# Substitutions in a nanobody designed against a DUF1330 protein

The target was a DUF1330 domain-containing protein from Halomonadaceae.

Target sequence: MSHVYVVGQVTVNDPERWLDYVERIPETLASWGGEVIMRGQRASTLAGQPGHPNIVMLRFPDMHAVEQWYDSPEYQALIPLRDAAAQVDLAAYEG

Starting nanobody, numbered sequentially along the chain: QVQLAESGGGLVQPGGSLRLSCSASGGTIIPLAMGWYRQAPGKQRELVASIYAFKEDYTNYADSVKGRFTISRDNVEKRVYLEMNNLKPEDTAVYYCNAREDGVDYWGQGTQVTVSS

Backbone model:
């Protein structure tokens, strides 16, 4: 049984707006079985040139849940705040 | 839920230095925003310094401590530090570690800092 992981790589421009965005995310996830499983900062560069210093990882039961969450009115309403706060590369990965 | 424990307070003479430490436990991740507040007898609790996990070079300081106090964090040890230099009697207070997670503020029990000759 596999999960789908949504990985965000983030450069924060407005820390207070970013915190506000992050605090609102859990309430958007619950209806779709989503969960924040990791947030972190780059501690070291082991190879290459990572473009973003921060990472967040969400876990969902499947890709349909990811699509329903991303397209939900609740999450879509947060996108202006997200984009005002940070540069985000966001992608879903099958595990 | 987050639990906070402060240490490092004490009695010091004016011009001296102290380093406060705060450990965060509980929860699954390090709180994204942490800081130090202080409260002197008969006064309101006031912000001293704050720091974010996701942008450690973005720190805030009360004007009264700028240039003398430095906040920093260690994500591996899950600690936040306040280096206090050139201490003055006016810095005498109970210092509280604060963390904010999911819109909720968490507080330690406080550590006393006393600056007197």
């Amino acid at each position: 049984m596999s999960h789908v992981y949504v990985v965000g790589q983030v450069t924060v421009n407005d820390p207070e707006r970013w915190l506000d965005y992050v605090e609102r995310i859990p309430e958007t996830l619950a209806s779709w079985g989503g969960e924040v499983i990791m947030r972190g900062q780059r501690a070291s560069t082991l190879a290459g040139q990572p473009g973003h210093p921060n990472i967040v990882m969400l876990r969902f039961p499947d890709m349909h849940a990811v699509e329903q969450w991303y397209d939900s009115p609740e999450y879509q309403a947060l996108i202006p705040l997200r984009d005002a706060a940070a540069q985000v590369d966001l992608a879903a990965y099958e595990g | 839920q987050v639990q906070l424990a402060e240490s490092g307070g004490g009695l010091v003479q004016p011009g001296g230095s102290l380093r406060l430490s705060c450990s965060a436990s509980g929860g699954t991740i390090i709180p994204l925003a942490m800081g130090w507040y202080r409260q002197a007898p008969g006064k309101q609790r006031e912000l001293v310094a704050s720091i974010y996990a996701f942008k450690e070079d973005y720190t805030n300081y009360a004007d009264s401590v700028k240039g003398r106090f430095t906040i920093s964090r260690d994500n591996v040890e899950k600690r936040v530090y306040l280096e206090m230099n050139n201490l003055k009697p006016e810095d005498t207070a109970v210092y509280y570690c604060n963390a904010r997670e999911d819109g909720v503020d968490y507080w330690g029990q406080g550590t006393q800092v006393t600056v007197s000759s």

All structures and effects of substitutions described here were predicted by computer rather than measured.

## 1. Y52E+R100Y

Predicted affinity fell with Y52E+R100Y. In the starting nanobody, Y52 of CDR2 lay against target P15 and L19, and R100 of CDR3 formed a salt bridge with target E23. The variant could not be placed reliably on the target. Putting a carboxylate beside nonpolar residues and removing a charge pair could each have been costly, but their effects were not separated. The starting design remained the parent.

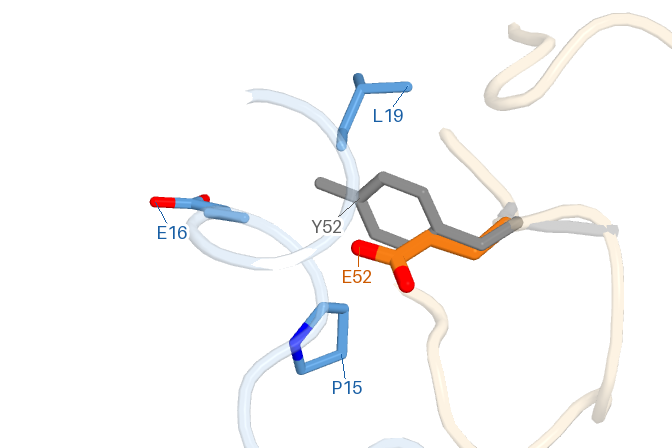
Y52E overlaid on the parent's pose near target P15, E16 and L19, with the old side chain gray, the new one orange and target residues blue. Each close-up shows one of several predicted models, with close polar atoms joined by dashes; the text goes by what most predictions agree on, which may be fewer bonds.

## 2. I29Y

I29Y gave a predicted gain and became the parent. The CDR1 isoleucine had rested against target V36 and R39. Tyrosine kept the V36 contact and added a hydrogen bond to that residue's backbone, suggesting that this site suited a side chain offering both a packing surface and a polar group.

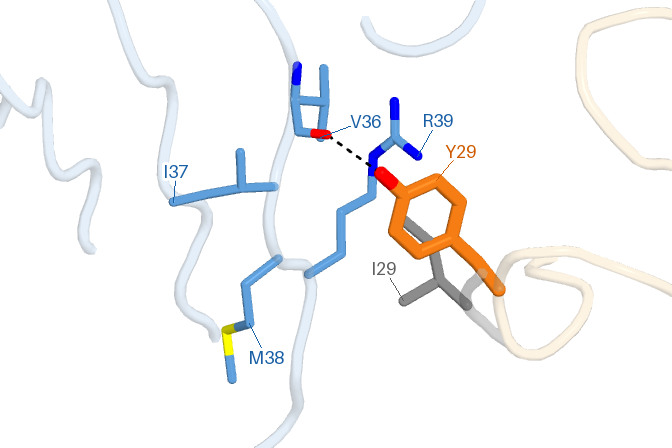
I29Y beside target V36, I37, M38 and R39.

## 3. K55F

K55F caused a large predicted loss and was dropped. This CDR2 lysine had hydrogen-bonded to the backbone of target V12 and leaned on P15, whereas the variant had no dependable binding mode. A phenyl ring cannot donate a comparable hydrogen bond, which may have mattered more than its extra nonpolar surface.

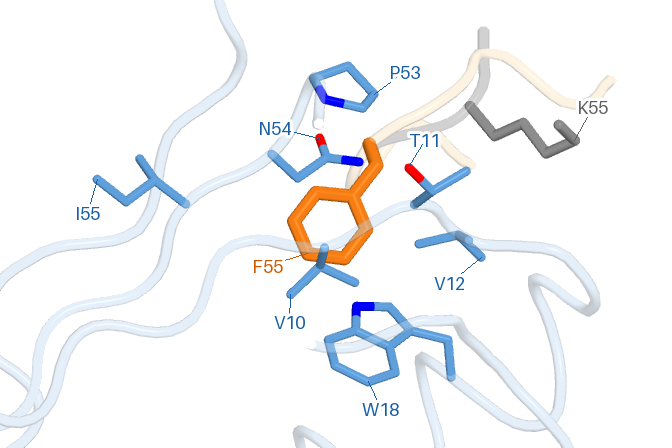
K55F overlaid on the parent's pose, with target residues including V12, W18, P53 and N54.

## 4. Y58P

Predicted binding was reduced by Y58P, so the parent stayed. Y58 in CDR2 had packed against target P15, and with proline the arrangement of the complex became uncertain. Proline both removes the ring and restricts the backbone, and either change could have been responsible.

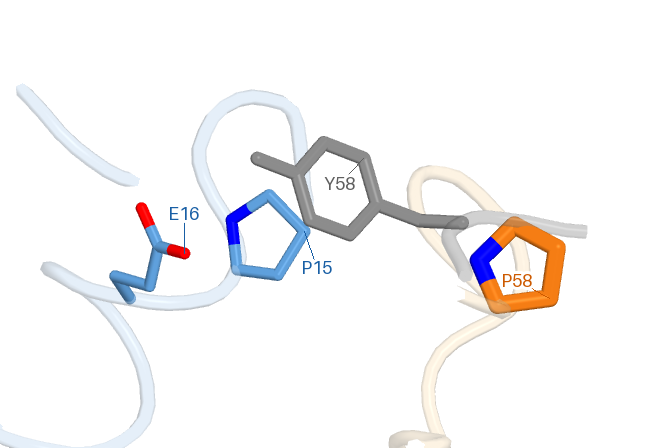
Y58P overlaid on the parent's pose near target P15 and E16.

## 5. Y29S+F54H

With Y29S+F54H, predicted affinity fell sharply, and neither substitution was kept. F54 in CDR2 had sat against a hydrophobic patch formed by target V12, P15, W18 and L19, with its backbone hydrogen-bonded to target N54. Binder Y29 had engaged target V36. No convincing complex emerged for the variant. Histidine was probably a poor match for the patch, but the simultaneous shortening of residue 29 left the cause unresolved.

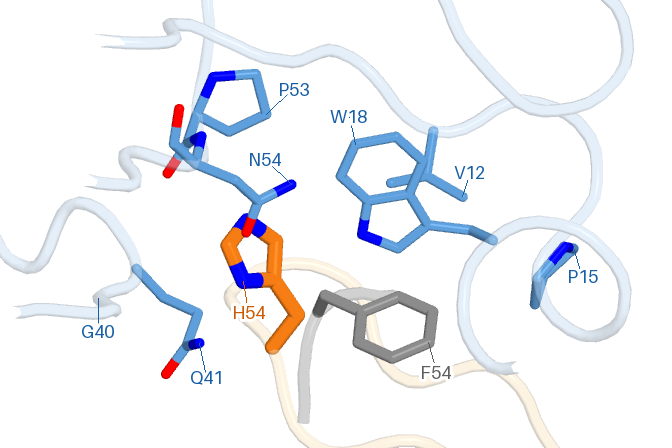
F54H overlaid on the parent's pose, with target residues including V12, P15, W18 and N54.

## 6. Y52H

Predicted affinity was much lower with Y52H, and the tyrosine was retained. In the parent, this CDR2 ring contacted target P15, but the variant's placement was too uncertain to assign contacts. Tyrosine often stacks well against proline, and the smaller, more polar imidazole may have been an inadequate substitute.

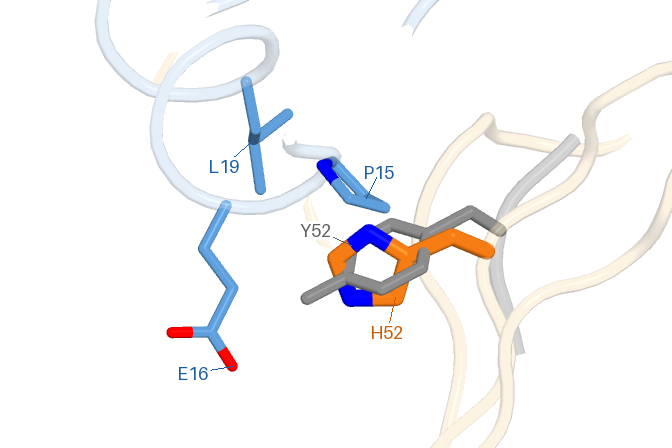
Y52H near target P15, E16 and L19.

## 7. F54P

F54P greatly reduced predicted binding and was discarded. It removed the ring that had covered target V12, P15, W18 and L19, and the nanobody no longer adopted a well-defined position. Proline might also have distorted the CDR2 backbone where it bonded to target N54. As a single substitution, it showed that the prediction depended on F54 itself.

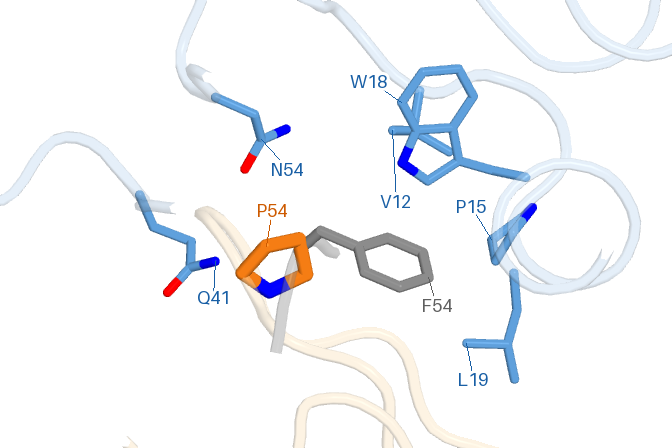
F54P overlaid on the parent's pose among target V12, P15, W18, L19, Q41 and N54.

## 8. Y29H

Y29H left predicted binding essentially unchanged, and the parent kept its tyrosine. Where Y29 had packed against target V36 and bonded to its backbone, histidine only grazed target V36 through R39. The sparser contacts did not explain the even result, although they implied that the bond to V36 was dispensable.

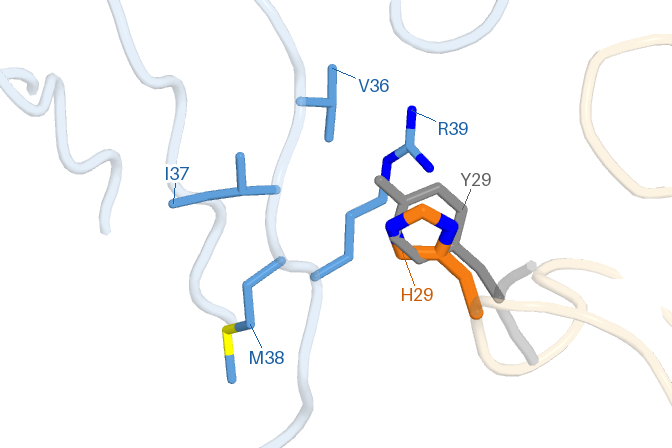
Y29H alongside target V36 through R39.

## 9. I30A

Predicted affinity rose with I30A, which joined I29Y in the parent. I30 in CDR1 had made no persistent contact with the target, whereas A30 formed a backbone hydrogen bond to target R39. Binder Y29 lost its bond to the backbone of target V36 and gained one to that of I37, and binder K55 gained packing against target V12. Because alanine interacted through its main chain, the likely benefit was that less bulk let the loop settle differently.

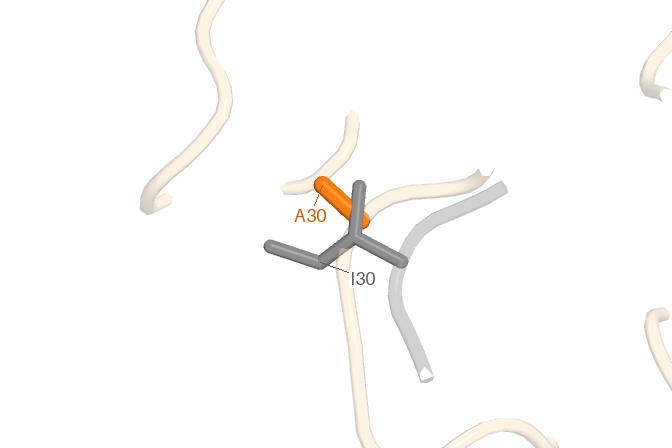
I30A, with no target residue near enough to be drawn.

## 10. A53D

A53D produced a large predicted loss and was not carried forward. A53 in CDR2 had only brushed target Q41. D53 made a backbone hydrogen bond to it, and binder Y52 gained a bond to target E16. In CDR1, however, Y29 lost its bond to target I37 and its packing against M38, and A30 lost its bond to target R39. Accommodating a charged side chain here may have cost more than the new bonds returned.

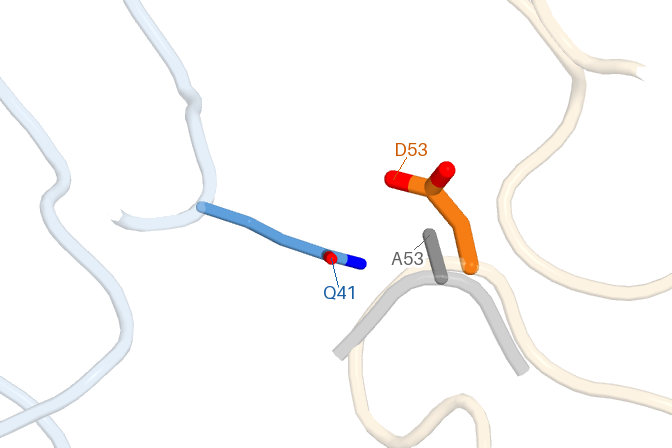
A53D next to target Q41.

## 11. Y29F+G103A

Predicted affinity decreased with Y29F+G103A, leaving the parent in place. Y29 had bonded to the backbone of target I37 and M38 and packed against M38 and R39. F29 held no consistent contact, and the bond from binder A30 to target R39 also disappeared. In CDR3, A103 packed against target E23, which glycine had scarcely reached. The missing tyrosine hydroxyl was a plausible cause, though A103 could have contributed.

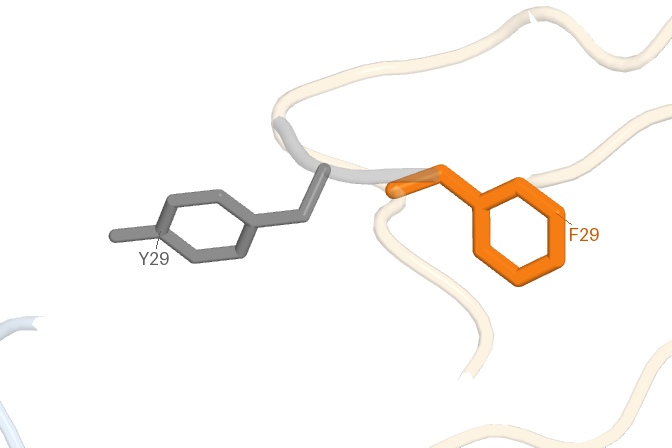
Y29F with the parent overlaid on the variant's pose and no target residue near enough to be drawn.

## 12. Y29H+E101Q

Y29H+E101Q lowered predicted affinity steeply and was set aside. The parent's Y29 had engaged target I37 through R39, while E101 in CDR3 formed a salt bridge with target R39. The variant yielded no trustworthy complex. The earlier tolerance of Y29H cast suspicion on E101Q, but that result preceded I30A and its altered CDR1 contacts. Changing two partners of R39 together may have been the difficulty.

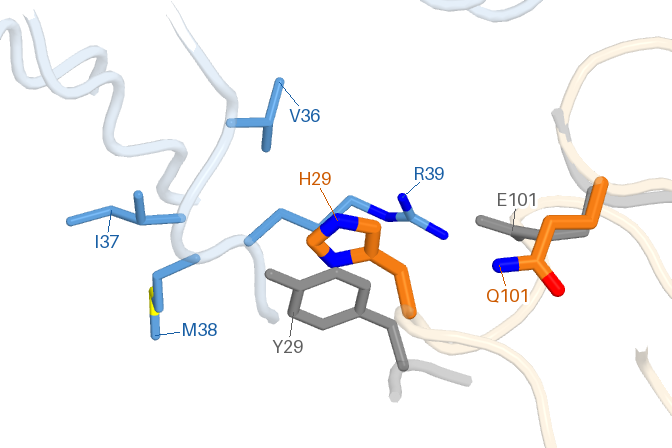
Y29H+E101Q overlaid on the parent's pose near target V36 through R39.

## 13. A33L+E101G

Predicted binding improved with A33L+E101G, and both substitutions entered the parent. A33 in CDR1 had lacked a stable contact, but leucine reached target L19. G101 gave up the salt bridge to target R39 and made no lasting contact of its own.

The interface also shifted toward CDR2. Binder A53 gained a backbone bond to target Q41, and binder K55 bonded to the backbone of target R42 and packed against P53. In CDR1, Y29 lost its bond to target I37 and its packing against M38, and A30 lost its bond to target R39. Added hydrophobic packing and a more flexible CDR3 could each have helped. In this setting, at least, the E101 salt bridge was not required.

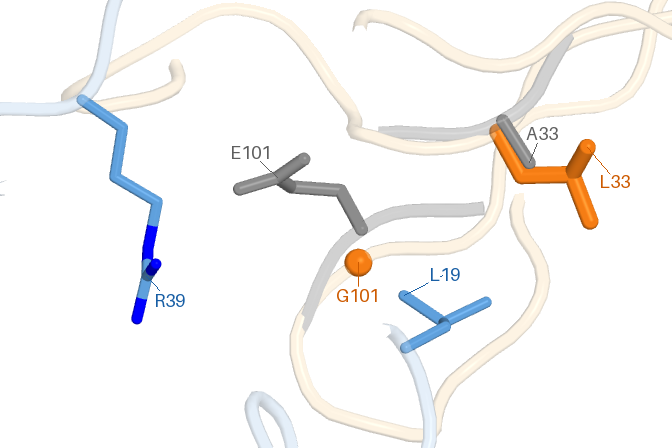
A33L+E101G with target L19 and R39.

## 14. Y29V

Y29V brought a predicted loss and was not retained. Y29 had by now been packing against target R39 alone, whereas valine touched V36, I37 and R39. Binder D102 gained a salt bridge with target R39, and binder E56 lost its packing against target T11. These contacts did not readily explain the loss, but it agreed with the earlier preference for tyrosine over isoleucine, another branched aliphatic residue.

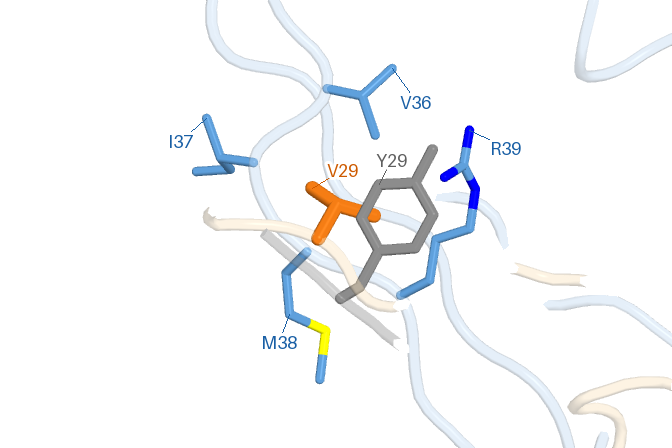
Y29V beside target V36 through R39.

## 15. K55F

On the updated parent, K55F again reduced predicted binding severely, so lysine stayed. K55 had bonded to the backbone of target R42, packed against P53 and used its own backbone to bond to N54. Phenylalanine instead lay against target V12 and P15, while neighbouring binder E56 lost its packing against target T11 and V12 and its bond to the V12 backbone. The ring seemed to find nonpolar surface at the expense of the loop's hydrogen bonds.

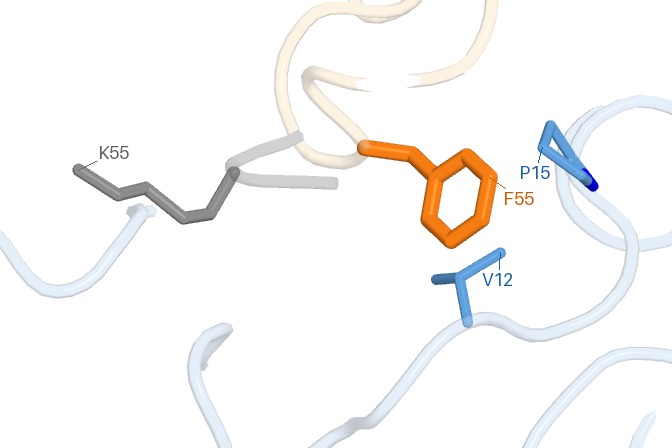
K55F near target V12 and P15, with the parent overlaid on the variant's pose.

## 16. Y29W+Y58V

Predicted affinity was far lower for Y29W+Y58V, and the parent stood. Y29 had rested on target R39, while Y58 had bonded to the backbone of target V12 and N13 and packed against V12 and P15. The variant could not be positioned with confidence. Valine lacks tyrosine's reach and hydroxyl, and tryptophan may have been too bulky, but neither effect was isolated.

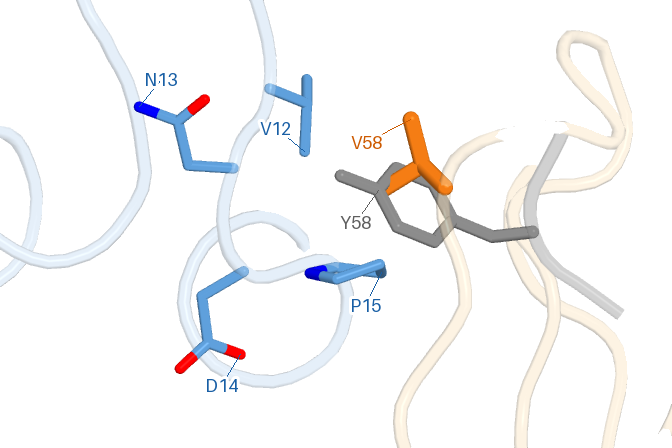
Y58V near target V12, N13, D14 and P15.

## The final design and what the predictions favored

The best design carried I29Y+I30A+A33L+E101G. Its predicted affinity was much higher than that of the starting nanobody, and its interface was modelled with moderate confidence.

Final sequence: QVQLAESGGGLVQPGGSLRLSCSASGGTYAPLLMGWYRQAPGKQRELVASIYAFKEDYTNYADSVKGRFTISRDNVEKRVYLEMNNLKPEDTAVYYCNARGDGVDYWGQGTQVTVSS

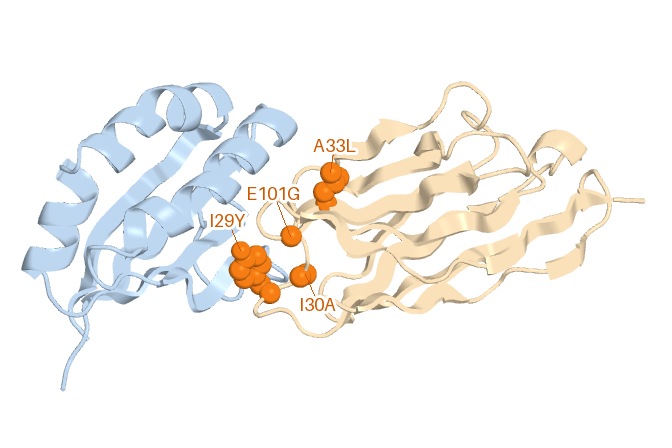
The final complex, with the target pale blue, the binder pale orange and side chains that differ from the start as orange spheres.

The predictions favored keeping the CDR2 aromatics Y52, F54 and Y58 around target P15 and the adjoining V12, W18 and L19, with binder L32 and L33 extending the nonpolar cover over L19. They also favored a small alanine at binder position 53 and lysine at 55, which, like the untested E56, hydrogen-bonded to the target backbone. Binder R100 retained its salt bridge with target E23, although it was never substituted alone.

Near target V36 through R39, the preference was for a polar aromatic at binder position 29, with histidine matching tyrosine in one parent, and for alanine over isoleucine at 30. L33 and G101 were supported only as a pair. The single substitutions argued against proline at 54 or 58, histidine at 52, aspartate at 53, phenylalanine at 55 and branched aliphatic residues at 29, even where these made new contacts.